# Tuning a nanobody against a carboxymuconolactone decarboxylase family protein

The target was a carboxymuconolactone decarboxylase family protein from Cytophagales. The site combined helices rich in charged and polar side chains with loop residues, including an adjacent methionine and valine that offered a hydrophobic patch.

Target sequence: MNPRIHPIQKPTNILSWLGFQFIKKELGKITMVAKVIYVRFPKIMMLVKKMLDIKASHSLPEQLILLIQTYVATLNGCQFCMDVAKLRADRKKLDQEKFRQLMVFENSSHYSHGEKAALAYVEEVTKQVSVNDETFGRLKKYWNDRQIIEITYATSVENFLNRMVKPLGIGSDNLCEIHNVS

Starting nanobody (VHH): EVQLVESGGGLVQPGGSLRLSCAASGVTSSDSVMGWFRQAPGKGREFVATHIGIGGNVRTNYADSVKGRFTISRDNAGNSVYLQMNSLRAEDTAVYYCLFQDLSGKRPAGTEAYWGQGTQVTVSS

Folding the sequences together gives this model.
Amino acid sequence: MNPRIHPIQKPTNILSWLGFQFIKKELGKITMVAKVIYVRFPKIMMLVKKMLDIKASHSLPEQLILLIQTYVATLNGCQFCMDVAKLRADRKKLDQEKFRQLMVFENSSHYSHGEKAALAYVEEVTKQVSVNDETFGRLKKYWNDRQIIEITYATSVENFLNRMVKPLGIGSDNLCEIHNVS
Amino acid sequence: EVQLVESGGGLVQPGGSLRLSCAASGVTSSDSVMGWFRQAPGKGREFVATHIGIGGNVRTNYADSVKGRFTISRDNAGNSVYLQMNSLRAEDTAVYYCLFQDLSGKRPAGTEAYWGQGTQVTVSS
Repeated sequence: MNPRIHPIQKPTNILSWLGFQFIKKELGKITMVAKVIYVRFPKIMMLVKKMLDIKASHSLPEQLILLIQTYVATLNGCQFCMDVAKLRADRKKLDQEKFRQLMVFENSSHYSHGEKAALAYVEEVTKQVSVNDETFGRLKKYWNDRQIIEITYATSVENFLNRMVKPLGIGSDNLCEIHNVS
Repeated sequence: EVQLVESGGGLVQPGGSLRLSCAASGVTSSDSVMGWFRQAPGKGREFVATHIGIGGNVRTNYADSVKGRFTISRDNAGNSVYLQMNSLRAEDTAVYYCLFQDLSGKRPAGTEAYWGQGTQVTVSS
């Protein structure tokens, strides 16, 4: 897949150069997102880093955060976003069976009732923005108010990232292949 | 509204092959999951494989126990899903259920996946 905006191979200023080096260190290559988006608008990279730092300050199980990230990326059809989520789940050595069965989570025995409630909520936020009372009621059975805000934030952050990437035609960077993630 | 009909089950020797088919009717969207679960006697239903289509993108997933032996595929119209099962083992003996889940639009409260009636696969010498 070719991006809709021409990728710039060399950074155009010191900030974009530093960003290229940082991304190469973190992901093993200078990604197409950096070459298309961050090279032209580095302030977005700074914002995304802050958004991810805030997301990382959560009190939720780490597996749930990565499940949310993966589920949103899959629902939005963002190949790059799915690969980043899979790489992070592999680095954290999380339960890979949950990631394999994610799209059928309601019918899987590998998820807690709380995880299913959260994923059903995430689905409605992603697909419809609005959430029906039954789904929210289900969510409240397992998660307190702060946790619900954290789930909502994680969902919103991933939707933001997917909408920055997917419409611009930015596809997979083969991140999972480079890091031997299956 | 959606109806699923499985076929292709049967008796096969260990090491043999079978191809399961699932025909869907009443499907109006290409954004969906189709897949297979199985249930051995005295056990709960377990995940086998999924074929996920969203926005023209396709992903497949497999349970560890079948990875490399089973292949899920879907026809171009998206109305049928297939499970090619190779190198069959006794532990693959189960009723295999086809699953369909719509990923387009709003998911109604209490919406469950659609299931087929099941097709028996028996691996026995």

All structures and binding outcomes here were predicted from models of the complex, and none was measured. Numbering runs sequentially along each chain, without an antibody scheme. Each round was built on the best design so far and compared with it.

## CDR3 and CDR2 around the hydrophobic patch

Round 1 made Leu103→Ile in CDR3, and the design ranked worse. The binder's leucine had rested against target Met103 while its backbone hydrogen-bonded to target Lys127. The isoleucine variant could not be placed reliably on the target. Since the two side chains are similarly hydrophobic, shape was the likelier issue: isoleucine branches next to the backbone, which may have suited this loop less well.

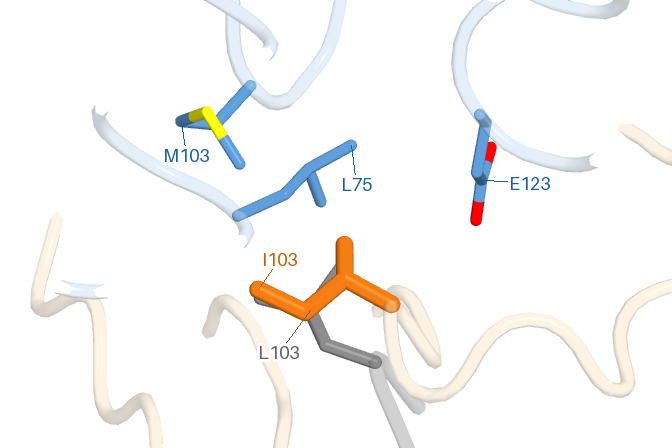
Leu103→Ile, with the old side chain in gray, the new one in orange, and target Leu75, Met103 and Glu123 in blue. Throughout, dashed lines are the polar contacts of just the one model drawn; the text counts only contacts that most of the models share.

Round 2 tried Leu99→Asp/Leu103→Val, both in CDR3, and was predicted to be harmful. Binder Leu99 had lain against target Val104 and Asn107, and binder Leu103 against target Met103. No dependable binding geometry emerged for the variant. A carboxylate beside a valine could be costly to desolvate, and shortening position 103 could loosen the packing, but the two effects were not separated.

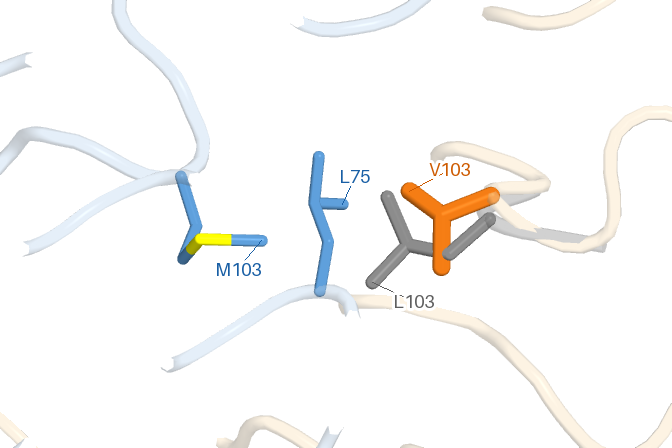
Leu103→Val, overlaid on the earlier pose, with target Leu75 and Met103.

In round 3, Ile52→Asn in CDR2 had a negative predicted effect. The isoleucine had been another partner for target Met103, and with asparagine the nanobody's placement became uncertain. A polar amide was probably a poor substitute for hydrocarbon against the methionine.

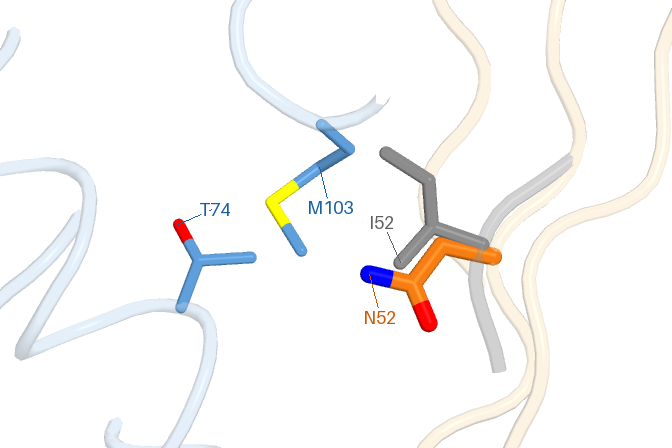
Ile52→Asn, overlaid on the earlier pose, with target Thr74 and Met103.

Round 4, Gly105→Phe in CDR3, was predicted to be harmless, ranking about level, and was not kept. The glycine had only grazed target Lys127 and Gln128. The variant gave no trustworthy pose, so the contacts could not explain why such a large ring made so little difference.

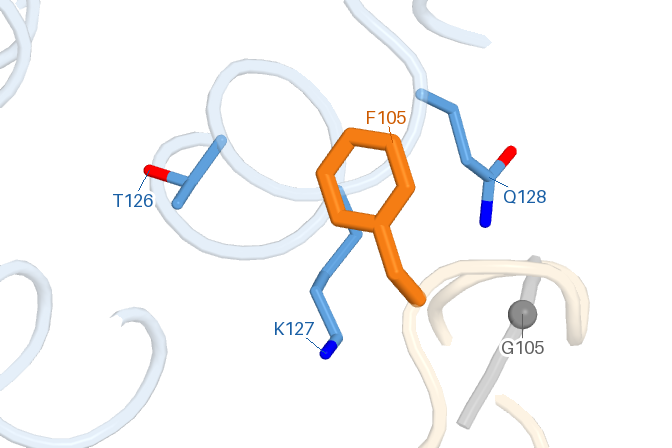
Gly105→Phe, overlaid on the earlier pose, with target Thr126, Lys127 and Gln128.

Round 5 combined Asn57→Ser/Leu99→His and ranked worse. In CDR2, Asn57 had hydrogen-bonded to the backbone of target Gly77 and touched target Gln79, while binder Leu99 had covered target Val104 and Asn107. Neither replacement could be located with confidence. Serine may have been too short for the hydrogen bond, or histidine too polar for the valine. Both polar replacements of Leu99 had thus fared poorly, though neither was tested alone.

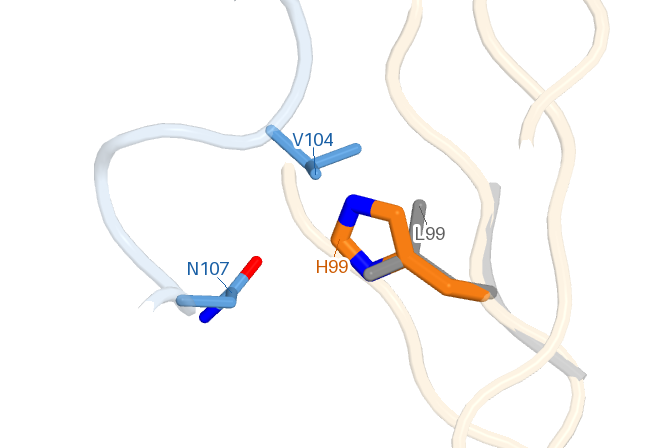
Leu99→His, overlaid on the earlier pose, with target Val104 and Asn107.

## CDR3 along the polar rim

With Ala113→Tyr in round 6, the modelled interface deteriorated. This alanine, near the end of CDR3, had made only glancing contact with target Asn107, and the tyrosine variant had no well-defined pose. Crowding by the ring was one possible cause.

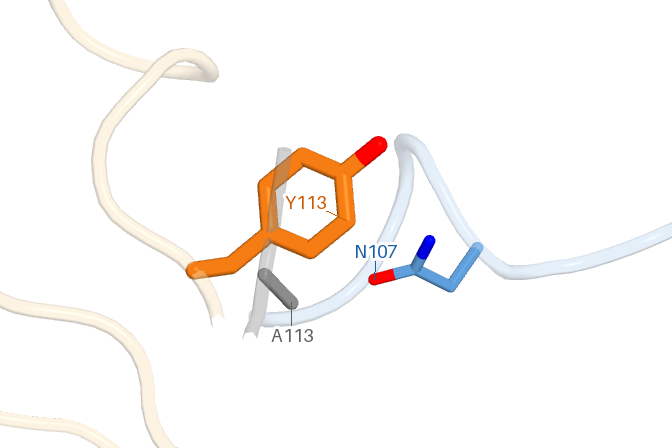
Ala113→Tyr, overlaid on the earlier pose, with target Asn107.

Round 7 tried Ala113→Asn, which was predicted to be harmful. An amide could in principle have paired with target Asn107, but no reliable arrangement was found. With both an aromatic and a modest polar side chain ranking below alanine, the position seemed to prefer something small.

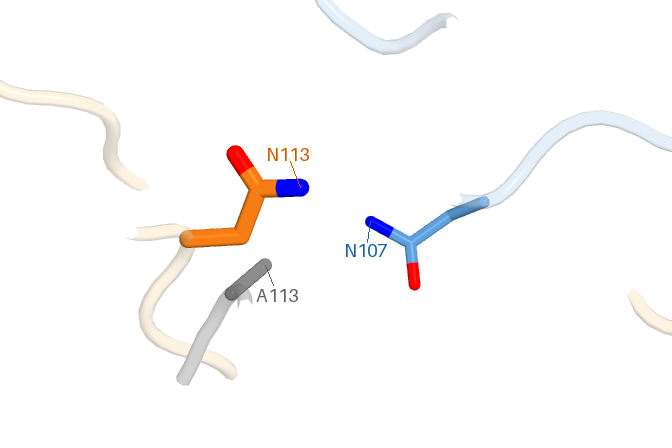
Ala113→Asn, shown with target Asn107.

In round 8, the predicted effect of Arg107→Gln in CDR3 was negative. The arginine had formed a salt bridge with target Glu123, whereas the variant's placement was uncertain. Glutamine can donate hydrogen bonds but is shorter and uncharged, so losing the ion pair was a plausible cause.

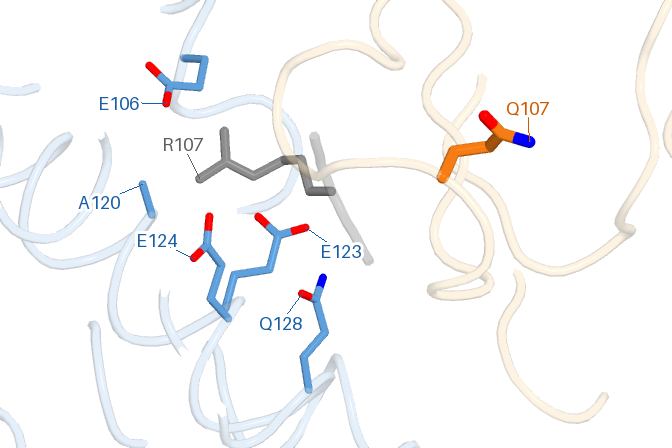
Arg107→Gln, overlaid on the earlier pose, with target Glu106, Glu123, Glu124 and Gln128.

Round 9 made Ser104→Gly in CDR3, which ranked better and was carried forward. The serine had had no consistent partner on the target, and the glycine merely brushed target Lys127, so direct contact explained little. Glycine allows backbone angles that other residues disfavor, and it may have let the loop settle more comfortably.

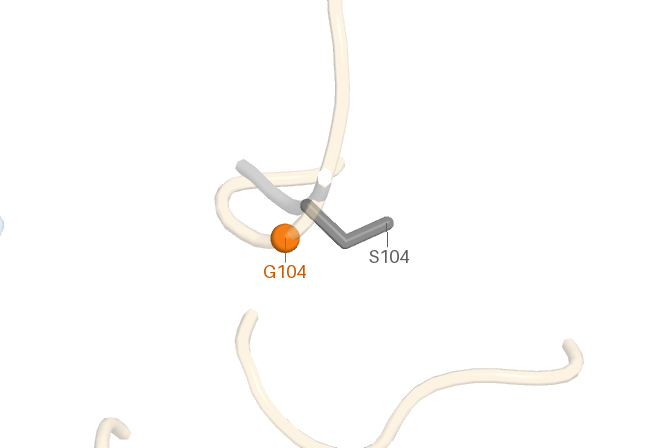
Ser104→Gly, with no target residue near enough to be drawn.

Round 10, Glu112→Tyr in CDR3, was predicted to be helpful and was kept. The glutamate had made no lasting contact, whereas the tyrosine lay against target Glu106. The mutation both supplied a broad ring for packing and removed a negative charge near an acidic surface, and either could have contributed. Elsewhere, binder Arg59 no longer sat close to the like-charged target Lys86.

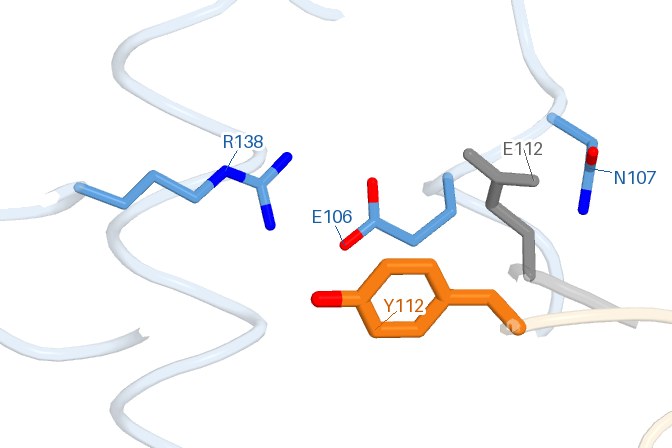
Glu112→Tyr, shown with target Glu106, Asn107 and Arg138.

Round 11 introduced Arg107→His, and the modelled interface deteriorated. Arginine had both leaned on target Glu123 and formed a salt bridge with it, while histidine only skimmed target Glu123 and Lys127. Binder Lys106 also lost its contact with target Gln128, although binder Ile54 gained one with target Gly77. Shorter and mostly neutral, histidine apparently could not replace the ion pair.

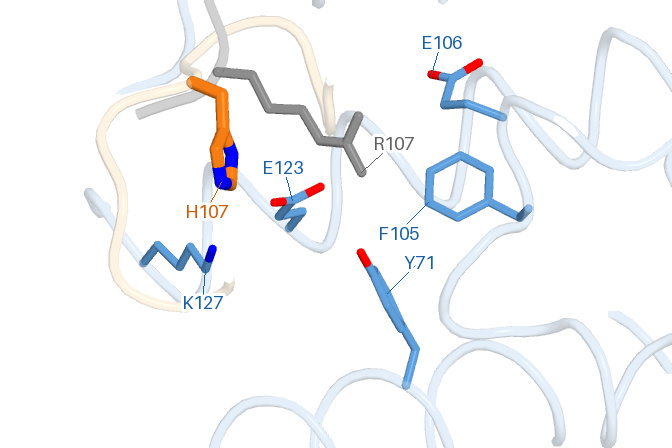
Arg107→His, shown with target Tyr71, Phe105, Glu106, Glu123 and Lys127.

In round 12, Arg107→Trp ranked far worse. It gave up the same salt bridge to target Glu123 and yielded no convincing pose. Loss of the positive charge was common to all three replacements, and the rigid indole may also have been hard to accommodate in this version of the loop.

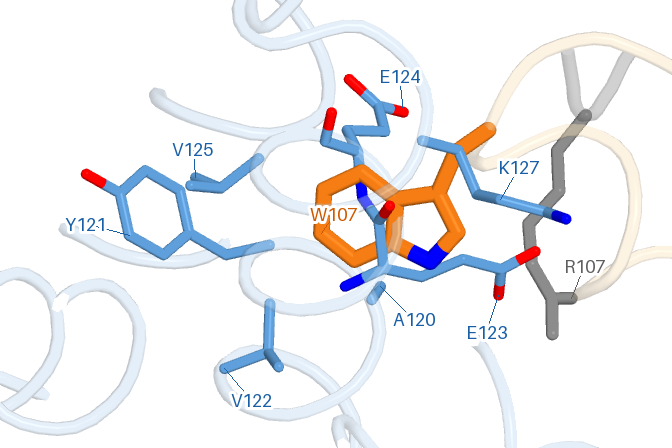
Arg107→Trp, overlaid on the earlier pose, with target residues including Ala120, Glu123, Glu124 and Lys127.

Round 13 made Thr111→Lys in CDR3. The modelled interface improved, and the variant became the best design so far. Threonine had not engaged the target consistently, but lysine formed a salt bridge with target Glu134. Its length and charge probably brought an unpaired carboxylate within reach. Over in CDR2, Ile54 also regained contact with target Leu75.

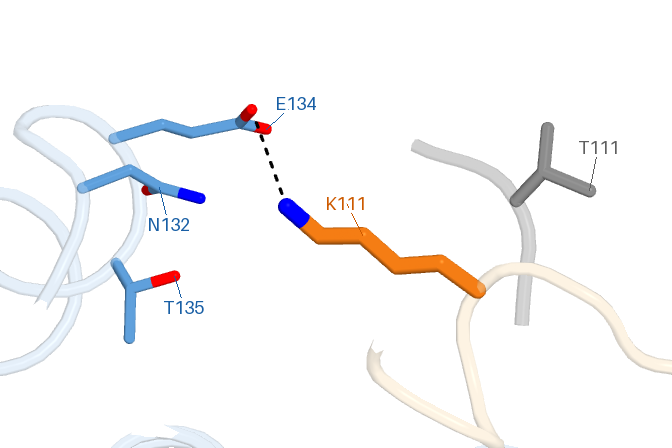
Thr111→Lys, shown with target Asn132, Glu134 and Thr135.

Round 14, Gly105→Arg, was predicted to be harmful. Glycine had lightly touched target Lys127, whereas arginine hydrogen-bonded to the backbones of target Thr126 and Lys127. Binder Gly104 gained a backbone hydrogen bond to that lysine too, so the contacts did not explain the result. Because phenylalanine had been tolerated here in an earlier background, the cost of desolvating a charge seemed a better guess than size alone.

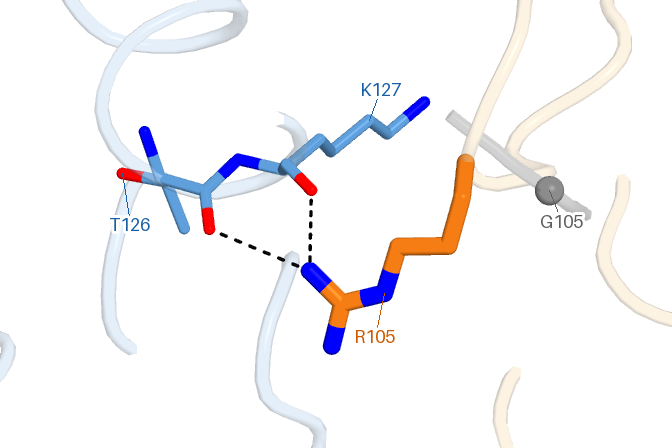
Gly105→Arg, shown with target Thr126 and Lys127.

## The CDR2 face

Round 15 paired Ile52→Thr/Arg59→Met, with a positive predicted effect, and both mutations were kept. Threonine preserved the contact with target Met103; unlike the asparagine of round 3, it retains isoleucine's branching and a methyl group. Binder Arg59 had touched target Met82 and formed a salt bridge with target Asp83, while the new methionine settled against target Thr74 and Met103. Binder Val33 also recovered its contact with target Met103. Fuller enclosure of that methionine may have outweighed the lost salt bridge, but neither mutation could be credited alone.

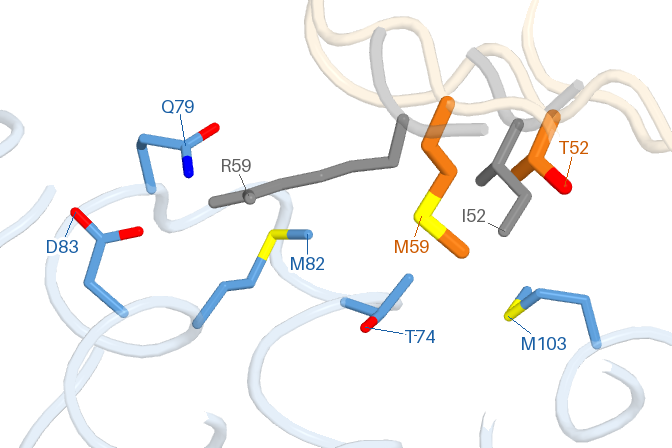
Ile52→Thr/Arg59→Met, shown with target Thr74, Gln79, Met82, Asp83 and Met103.

In round 16, Thr50→Gly in CDR2 ranked worse. Threonine had sat against target Val104, and glycine kept no consistent contact. Removing the side chain probably left a gap over the hydrophobic patch and may also have loosened the strand.

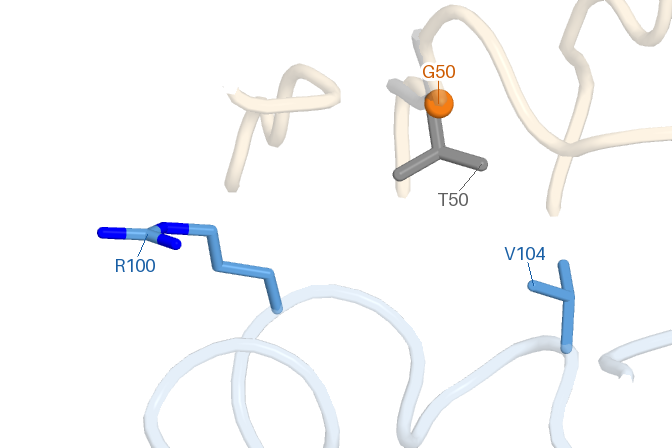
Thr50→Gly, shown with target Arg100 and Val104.

## CDR3 beside target Glu123

Round 17 repeated Arg107→Trp on the updated design. It was predicted to be harmless, ranking about the same, and was not adopted. By then the arginine had no salt bridge and only brushed target Glu123, Lys127 and Gln128, so there was presumably less to lose than in round 12. Tryptophan packed against all three and against target Leu75. Binder Gly110 gained a backbone hydrogen bond to target Asn107, while binder Leu103 lost its own to target Lys127, and the changes may have roughly cancelled. The verdict on this mutation thus depended on the design that received it.

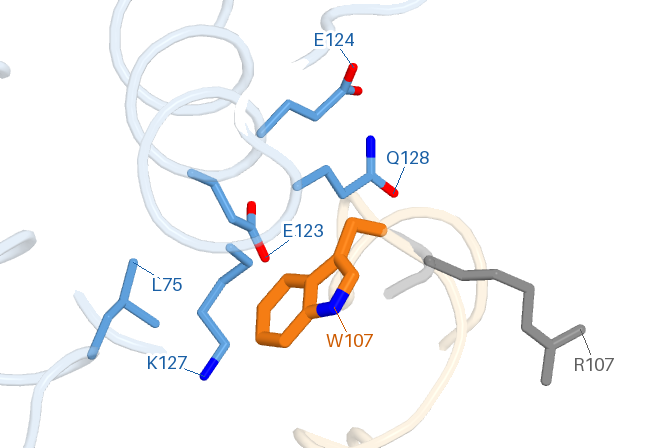
Arg107→Trp, shown with target Leu75, Glu123, Glu124, Lys127 and Gln128.

## The interface as a whole

The best design overall came from round 15 and carried Ile52→Thr/Arg59→Met/Ser104→Gly/Thr111→Lys/Glu112→Tyr. It ranked far better than the starting nanobody, and its interface was predicted with confidence.

Final sequence: EVQLVESGGGLVQPGGSLRLSCAASGVTSSDSVMGWFRQAPGKGREFVATHTGIGGNVMTNYADSVKGRFTISRDNAGNSVYLQMNSLRAEDTAVYYCLFQDLGGKRPAGKYAYWGQGTQVTVSS

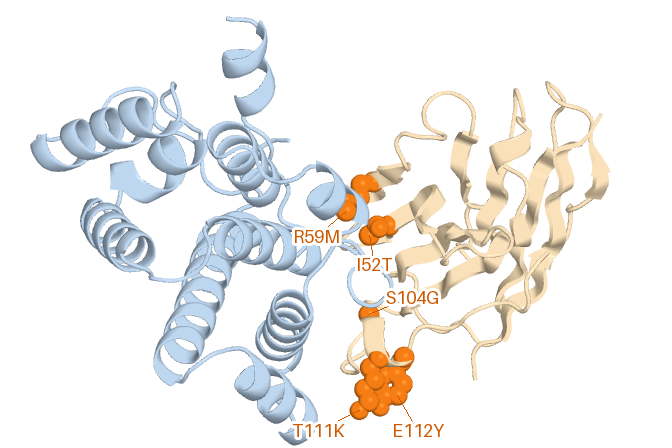
The final complex, with the target in pale blue, the binder in pale orange, and side chains that differ from the start as orange spheres.

The predictions favored close, uncharged packing around target Met103 and Val104. Binder Val33, Thr52, Met59 and Leu103 surrounded the methionine, and binder Gln101 hydrogen-bonded to its backbone. Binder Phe37, Phe47, Thr50, Leu99 and Gln101 covered the valine. Around this core, binder Ile54 met target Thr74 and Leu75, binder Asn57 bonded to the backbone of target Gly77, and framework Asp64 paired with target Arg100.

Along the polar rim, the models favored a CDR3 with glycine at 104, a lysine at 111 reaching target Glu134, and backbone hydrogen bonds to target Glu123 and Lys127. They also preferred tyrosine to glutamate at 112, although its contact with target Glu106 was not among those of the final interface.

On the binder, the predictions argued against branching next to the backbone at 103, an amide at 52, glycine at 50, arginine at 105, larger residues at 113 and, less certainly, polar residues at 99. They favored keeping Arg107 for as long as it paired with target Glu123.